# Shaping a minibinder against a peptidase C39 domain

The binder covers a largely nonpolar patch of strands and helices, bordered by loops that offer backbone hydrogen bonds and acidic side chains. This surface belongs to a peptidase C39 domain-containing protein from an unclassified Chloroflexota bacterium.

Target sequence: MRALGTVRGLGTNPESAITGLESMGYHALWFENATLARLIDLLGHDWPVIVFLRAANLPHGRAGLHAVVLVEINDEQAICLDPSLDQPLTLELSTFLSAWRILGSQGLVVWVS

Starting 66-residue minibinder: MTKEEFKKLSIEEKFKLLKEGSKILEEKSGIELPPVIAAAIIIAAINSGNLKDLEDAVDYALKLAQ

Here is the predicted structure of the unmutated complex.
């Protein structure tokens, strides 16, 4: 058996992220092949959504930015936060969707009961 | 800080709050968390309670995690 991710690679392996979150007492749900409408719906319920973006498609393509917290999305743009970066990541909607879709339109929802 | 207060923060204010919060959460938990996961946990905590400030939100998030 060969493991390609590490325990600390939560942003690169959704199953590890879910296990870690659940061990901390949180609920988590991973999804793929989602739509823009799904993201809008999730944000409308005020649940934090982690999305996975191809770093090469982003303005900071060499930053290795793959997982971010989506905080806003509308017809013009998506606003994402990654505390490891120096500033918020505001992406034109088309740029966001391209980077998101090439990685399978994946997301991770986190909530508490 | 309340869910409504968080929603009213500017993007820059949310970013700063989550950066500070993620550091505090890692220090108090003793667990090395990816900053994105810590941020999501802090937002989840803020959305679930009427909390006074960032430190309360971090403490609440840790209380849920035991």
């Amino acid at each position: 058996m060969r493991a390609l991710g590490t325990v600390r690679g939560l942003g690169t392996n959704p199953e590890s992220a879910i296990t870690g979150l659940e061990s901390m007492g949180y609920h988590a749900l991973w999804f793929e092949n989602a739509t823009l409408a799904r993201l809008i719906d999730l944000l409308g319920h005020d649940w934090p959504v982690i999305v996975f973006l191809r770093a090469a498609n982003l303005p900071h393509g060499r930053a290795g930015l793959h997982a971010v917290v989506l905080v806003e999305i509308n017809d013009e743009q998506a606003i994402c936060l990654d505390p490891s970066l120096d500033q918020p990541l505001t992406l034109e909607l088309s740029t966001f969707l391209s980077a998101w879709r090439i990685l399978g339109s994946q997301g991770l929802v986190v909530w508490v009961s | 800080m309340t869910k409504e207060e968080f929603k009213k923060l500017s993007i820059e204010e949310k970013f700063k709050l989550l950066k500070e919060g993620s550091k505090i959460l890692e220090e108090k938990s003793g667990i090395e968390l990816p900053p994105v996961i810590a941020a999501a946990i802090i937002i989840a905590a803020i959305n679930s309670g009427n909390l006074k400030d960032l430190e309360d939100a971090v403490d609440y998030a840790l209380k849920l995690a035991q």

All structures and binding effects here are a model's predictions, with nothing measured in the laboratory. Each design makes substitutions in the binder and is compared with the parent sequence, the best one so far.

## 1. L64I

Binder Leu64, in helix 4, rests against target Tyr26 and Val112. Does switching to its isomer matter?

Prediction: The design ranks about level with the parent sequence, which is kept. Ile64 holds both contacts and adds target Gly25, suggesting that either shape fits.

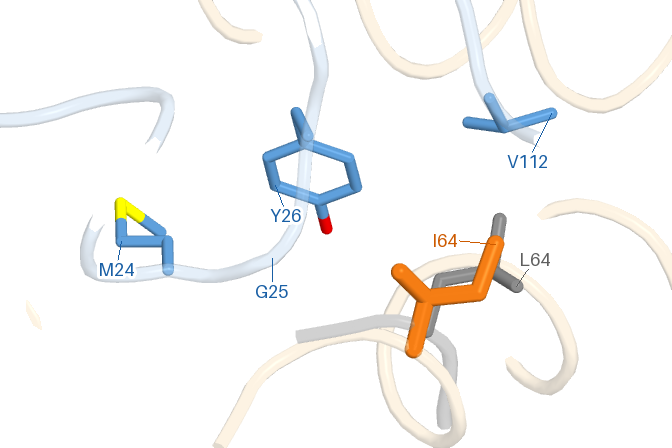
L64I beside target Met24, Gly25, Tyr26 and Val112, with the old side chain gray, the new one orange and target residues blue. Only one of the repeated predictions is pictured each time, with dashes for its possible hydrogen bonds; the text follows the consensus of the predictions, so the two can differ.

## 2. K3T/E12V/F15I

Binder Lys3 touches target Asp46, Glu12 touches target Pro88, and Phe15 covers target Leu81 and Asp86 through Pro88. What if all three shrink?

Prediction: The design ranks lower and is dropped. The binder shifts, Thr3 and Val12 find no steady partner, and Ile15 loses target Asp86. Shorter reach may be the cause.

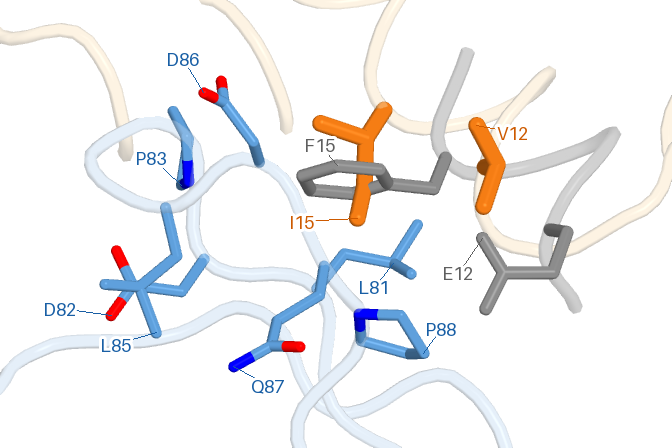
F15I and E12V near target Leu81, Asp86, Gln87 and Pro88.

## 3. F15R/A40I/N47H

Binder Phe15 lies on the target's Asp86 loop, while in helix 3 Ala40 meets target Ile50 and Asn47 hydrogen-bonds to the target's Asp46 backbone. How do these replacements fare?

Prediction: Together they score below the parent sequence. Arg15 bonds to the target's Asp86 backbone, His47 keeps the existing bond, and Ile40 reaches more strand residues. However, the binder moves and its Lys19 trades backbone bonds for a salt bridge, so the added contacts may come with a poorer fit.

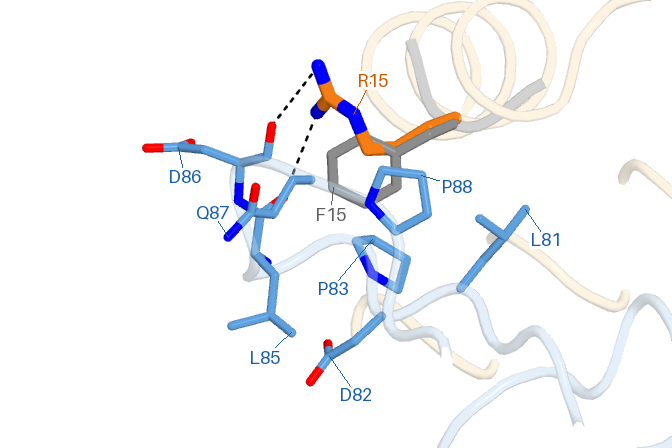
F15R beside target Asp86, Gln87 and Pro88.

## 4. L18Q/L33Q/A65I

Binder Leu18 grazes target Leu81 and Pro83, loop residue Leu33 leans on target Met24, and Ala65 shares a backbone hydrogen bond with that methionine. What do two glutamines and an isoleucine do?

Prediction: The predicted effect is negative. In a shifted pose, Gln18 meets target Leu81, while Gln33 and Ile65 leave target Met24 for Tyr26. Losing nonpolar cover over Met24 may contribute.

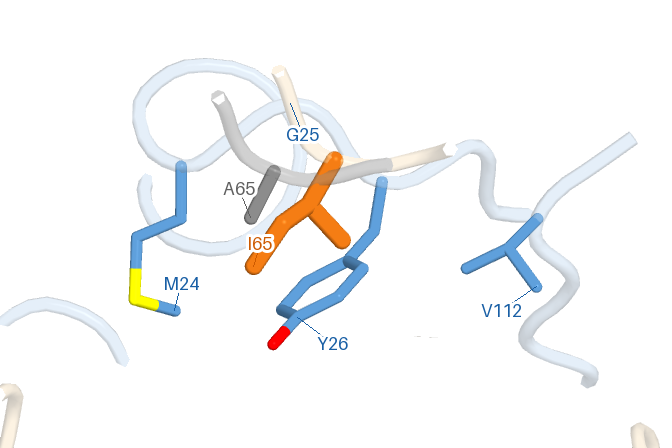
A65I near target Met24, Gly25, Tyr26 and Val112.

## 5. I11P/P34E/L64I

Binder Ile11, at the start of helix 2, contacts target Ile79 and Pro88, and loop residue Pro34 contacts target Leu10. What happens when both change alongside L64I?

Prediction: This design ranks higher and becomes the parent sequence. Pro11 keeps both partners, Glu34 only brushes target Val7, and Ile64 loses steady contact. The binder resettles, bringing its Ala44 onto target Val110. Proline often suits a helix's first turn, but its effect is not isolated here.

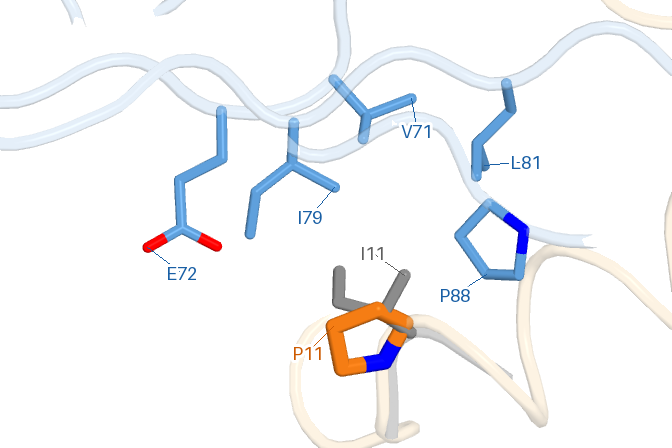
I11P beside target Ile79, Leu81 and Pro88.

## 6. F15N/E32D/N47R

Binder Phe15 now spans target Leu85 through Pro88, loop residue Glu32 pairs with target Arg8, and Asn47 bonds to the target's Asp46 backbone. How does this polar trio compare?

Prediction: It is predicted to stabilize the complex and is carried forward. All three form hydrogen bonds to the target backbone: Asn15 to Asp82 and Leu85, Asp32 through its own backbone to Val7, and Arg47 to Val71. Satisfying exposed backbone groups plausibly helps, though the credit cannot be divided.

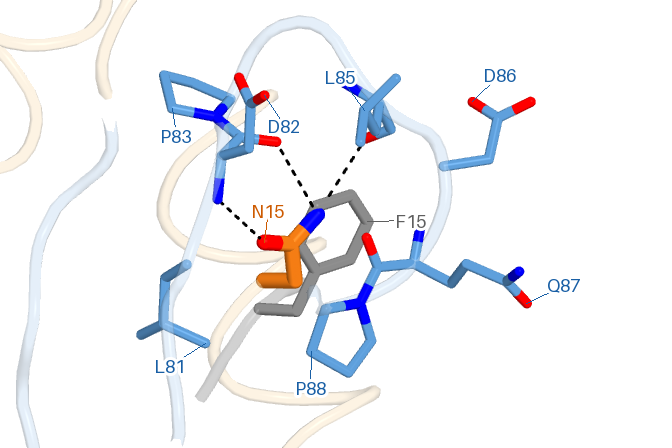
F15N among target Leu81, Asp82, Leu85, Gln87 and Pro88.

## 7. I42V

Binder Ile42, in helix 3, has no lasting contact with the target. What does removing one methyl group do?

Prediction: The design ranks far worse. Val42 also stays off the target, while binder Asp32 loses its salt bridge to target Arg8 and binder Lys52 leaves target Tyr26. Ile42 may support the binder's own fold.

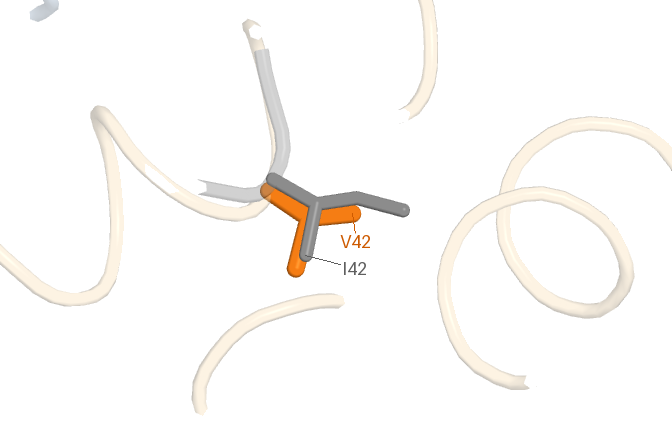
I42V, with no target residue near enough to draw.

## 8. A65M

Binder Ala65, near the end of helix 4, now has no steady target partner. What about a longer side chain?

Prediction: Methionine scores below alanine. It reaches target Met24 and Tyr26, but binder Ile31 and Ile41 both lose Met24, so it may displace more useful contacts.

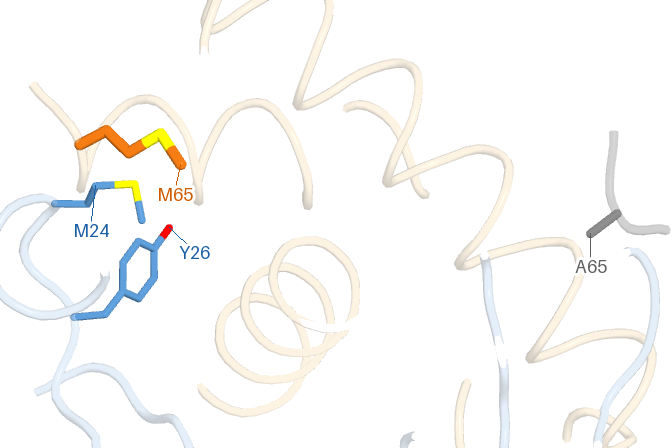
A65M near target Met24 and Tyr26, with the old binder overlaid on the new pose.

## 9. A39I/I41E/R47I

Along binder helix 3, Ala39 touches target Pro83, Ile41 sits among target Leu21, Met24 and Tyr26, and Arg47 engages target Asp46 and Val71. What follows from changing all three?

Prediction: The predicted effect is strongly negative. The pose moves, Ile39 meets target Ile50 and Ala67, Glu41 retains only target Met24, and Ile47 loses both partners. A charge in a nonpolar patch and a missing hydrogen bond are likely costs.

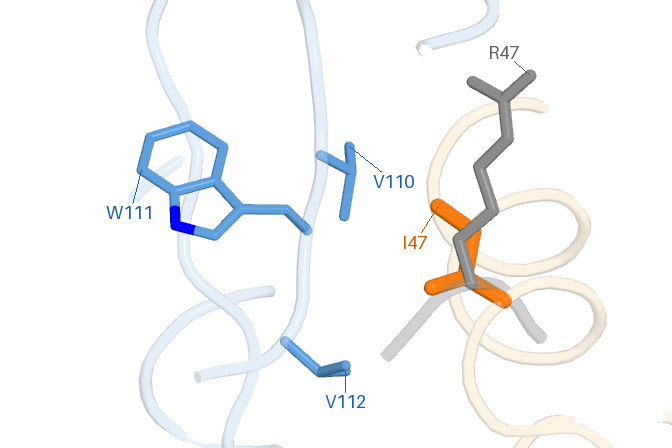
R47I near target Val110, Trp111 and Val112, with the old binder overlaid on the new pose.

## 10. L18A

Binder Leu18, in helix 2, lies against target Leu81. What if it is trimmed?

Prediction: Alanine scores above leucine and joins the parent sequence. Ala18 still touches target Leu81, and binder Ile43 moves from target Val69 to Leu81. The smaller side chain may make room for it.

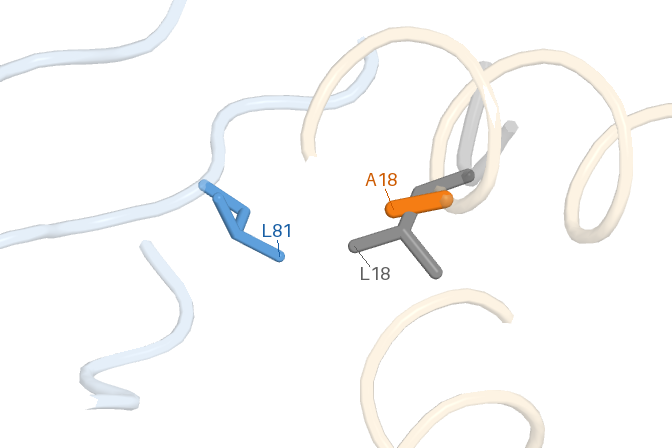
L18A beside target Leu81.

## 11. K3R/K19V/I31Q

Binder Lys3 and Lys19 form salt bridges with target Asp46 and Asp86, respectively, and Ile31 skims target Met24. How does the complex respond to replacing them?

Prediction: The design ranks far lower. Arg3 and Gln31 behave much like their predecessors, but Val19, though still on target Pro83, cannot pair with Asp86. That loss is a plausible cause, along with lost packing on binder helix 3.

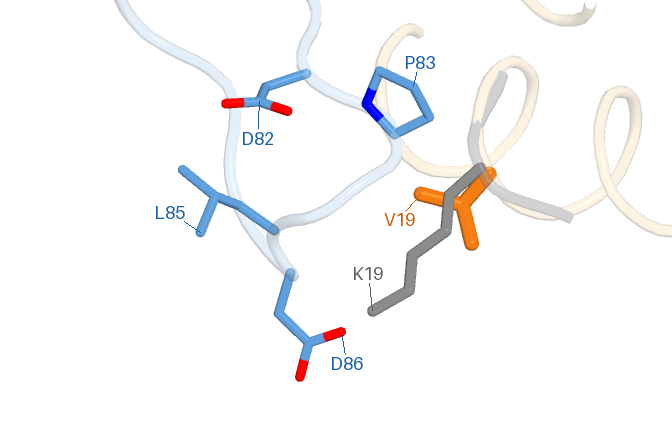
K19V near target Asp82, Pro83, Leu85 and Asp86.

## 12. K3L/E34Y/R47G

Binder Lys3 pairs with target Asp46, Glu34 now rests on target Leu10, and Arg47 holds target Asp46 and Val71. What if these charges go?

Prediction: The set is predicted to destabilize the complex greatly. Tyr34 gains hydrogen bonds to the target backbone at Thr6 and Arg8, but Leu3 has no salt bridge and Gly47 hardly reaches the target. Glycine may also loosen helix 3.

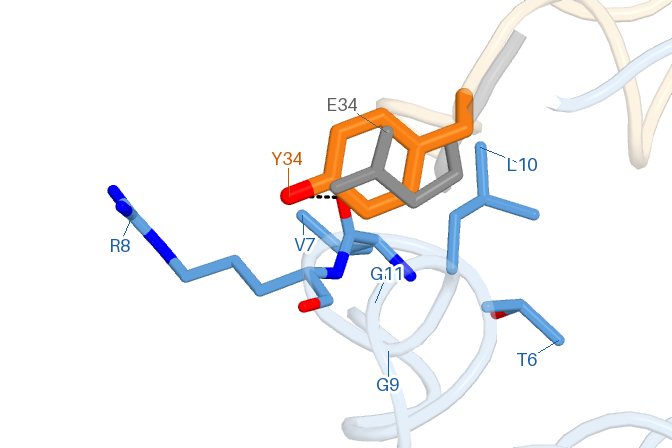
E34Y along target Thr6 through Gly11.

## 13. I43V

Binder Ile43, in helix 3, contacts target Pro48 and Leu81. How does valine compare?

Prediction: It scores far below the parent sequence. Val43 keeps target Pro48 but exchanges Leu81 for Val71 as the binder shifts, suggesting that isoleucine's length helps seat the helix.

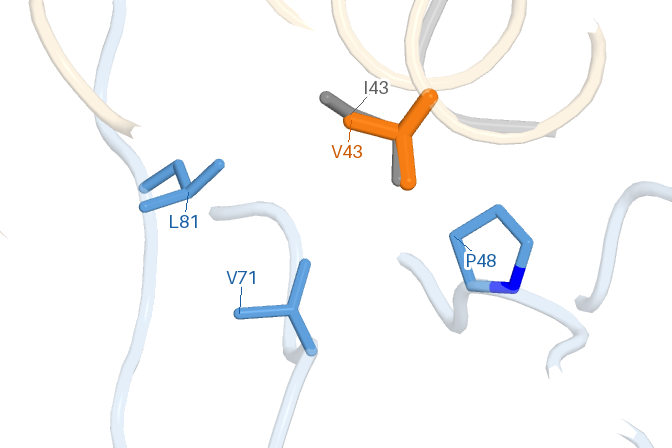
I43V among target Pro48, Val71 and Leu81.

## 14. L33I

Binder Leu33 lies on target Met24. Does the position of its branch matter?

Prediction: The isomer ranks much worse. Ile33 keeps target Met24 and adds Val7, while binder Asn50 and Lys52 lose target Val112 and Tyr26, respectively. The local contacts do not explain so large a drop.

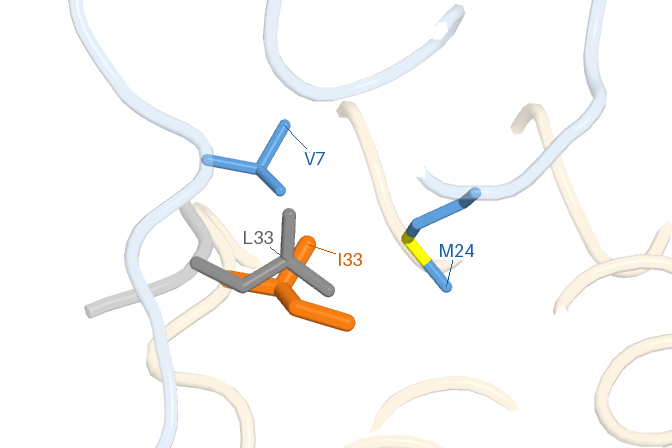
L33I beside target Val7 and Met24.

## 15. I42V

Binder Ile42 still lacks a steady target partner. How does valine fare with Ala18 present?

Prediction: The predicted effect is again negative, though smaller. Val42 stays off the target and no contact is lost, so an effect within the binder seems likely.

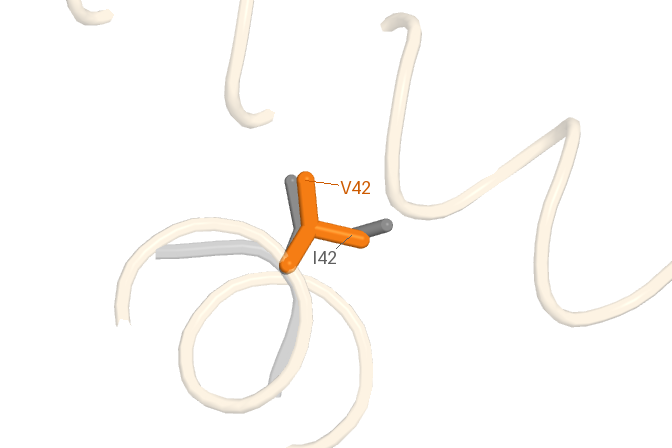
I42V, with no target residue within drawing range.

## 16. P11I/R47K/S48M

Binder Pro11 touches target Pro88, Arg47 bonds to the target's Val71 backbone, and Ser48 grazes target Val112. What comes of exchanging them?

Prediction: The design ranks far lower and is set aside. Ile11 adds target Ile79 and Met48 settles on target Val112, but Lys47 loses the Val71 bond. Positive charge alone may not replace arginine's reach and hydrogen bonding.

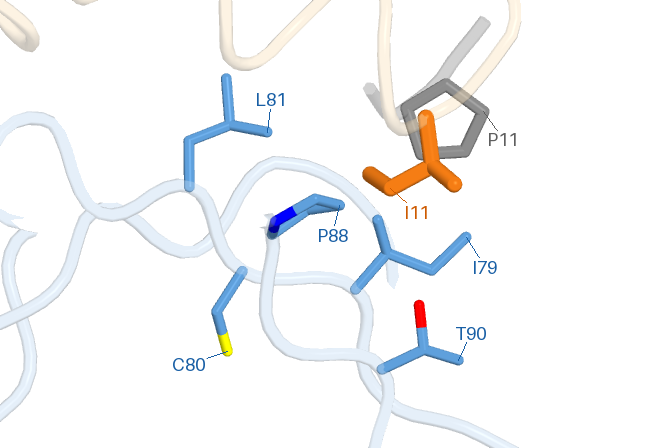
P11I near target Ile79, Leu81 and Pro88.

## What does this target want from a binder?

Design 10 is the best overall, ranking far above the start with a confidently predicted interface. It carries I11P/F15N/L18A/E32D/P34E/N47R/L64I.

Final sequence: MTKEEFKKLSPEEKNKLAKEGSKILEEKSGIDLEPVIAAAIIIAAIRSGNLKDLEDAVDYALKIAQ

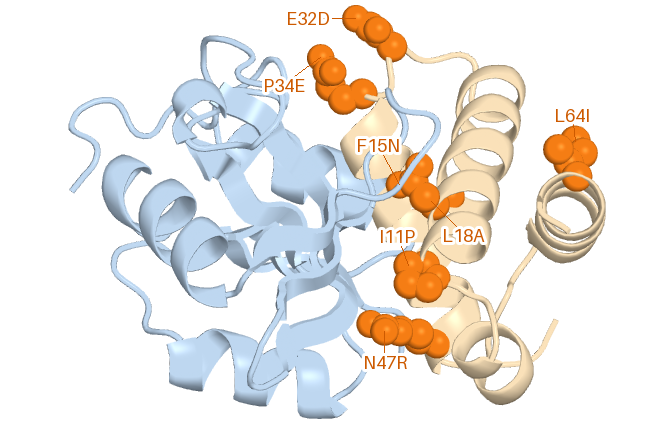
The final complex, with the target pale blue, the binder pale orange and side chains that differ from the start as orange spheres.

The predictions favor a nonpolar face on binder helix 3, where Val36, Ile37, Ala40, Ile41, Ile43 and Ala44 cover the target's strands and the patch around its Leu21. Single substitutions support isoleucine over valine at binder positions 42 and 43, leucine over isoleucine at 33, and small alanines at 18 and 65.

At the rim, they favor polar binder side chains: Asn15 and Arg47 bonding to the target backbone, and Lys3 and Lys19 pairing with target Asp46 and Asp86. This evidence comes from combined substitutions and is less certain.

The predictions argue against placing charge on the nonpolar face, removing those rim interactions, or trimming a residue merely because it misses the target. Extra contacts alone are a poor guide, since several designs gain them and still rank lower.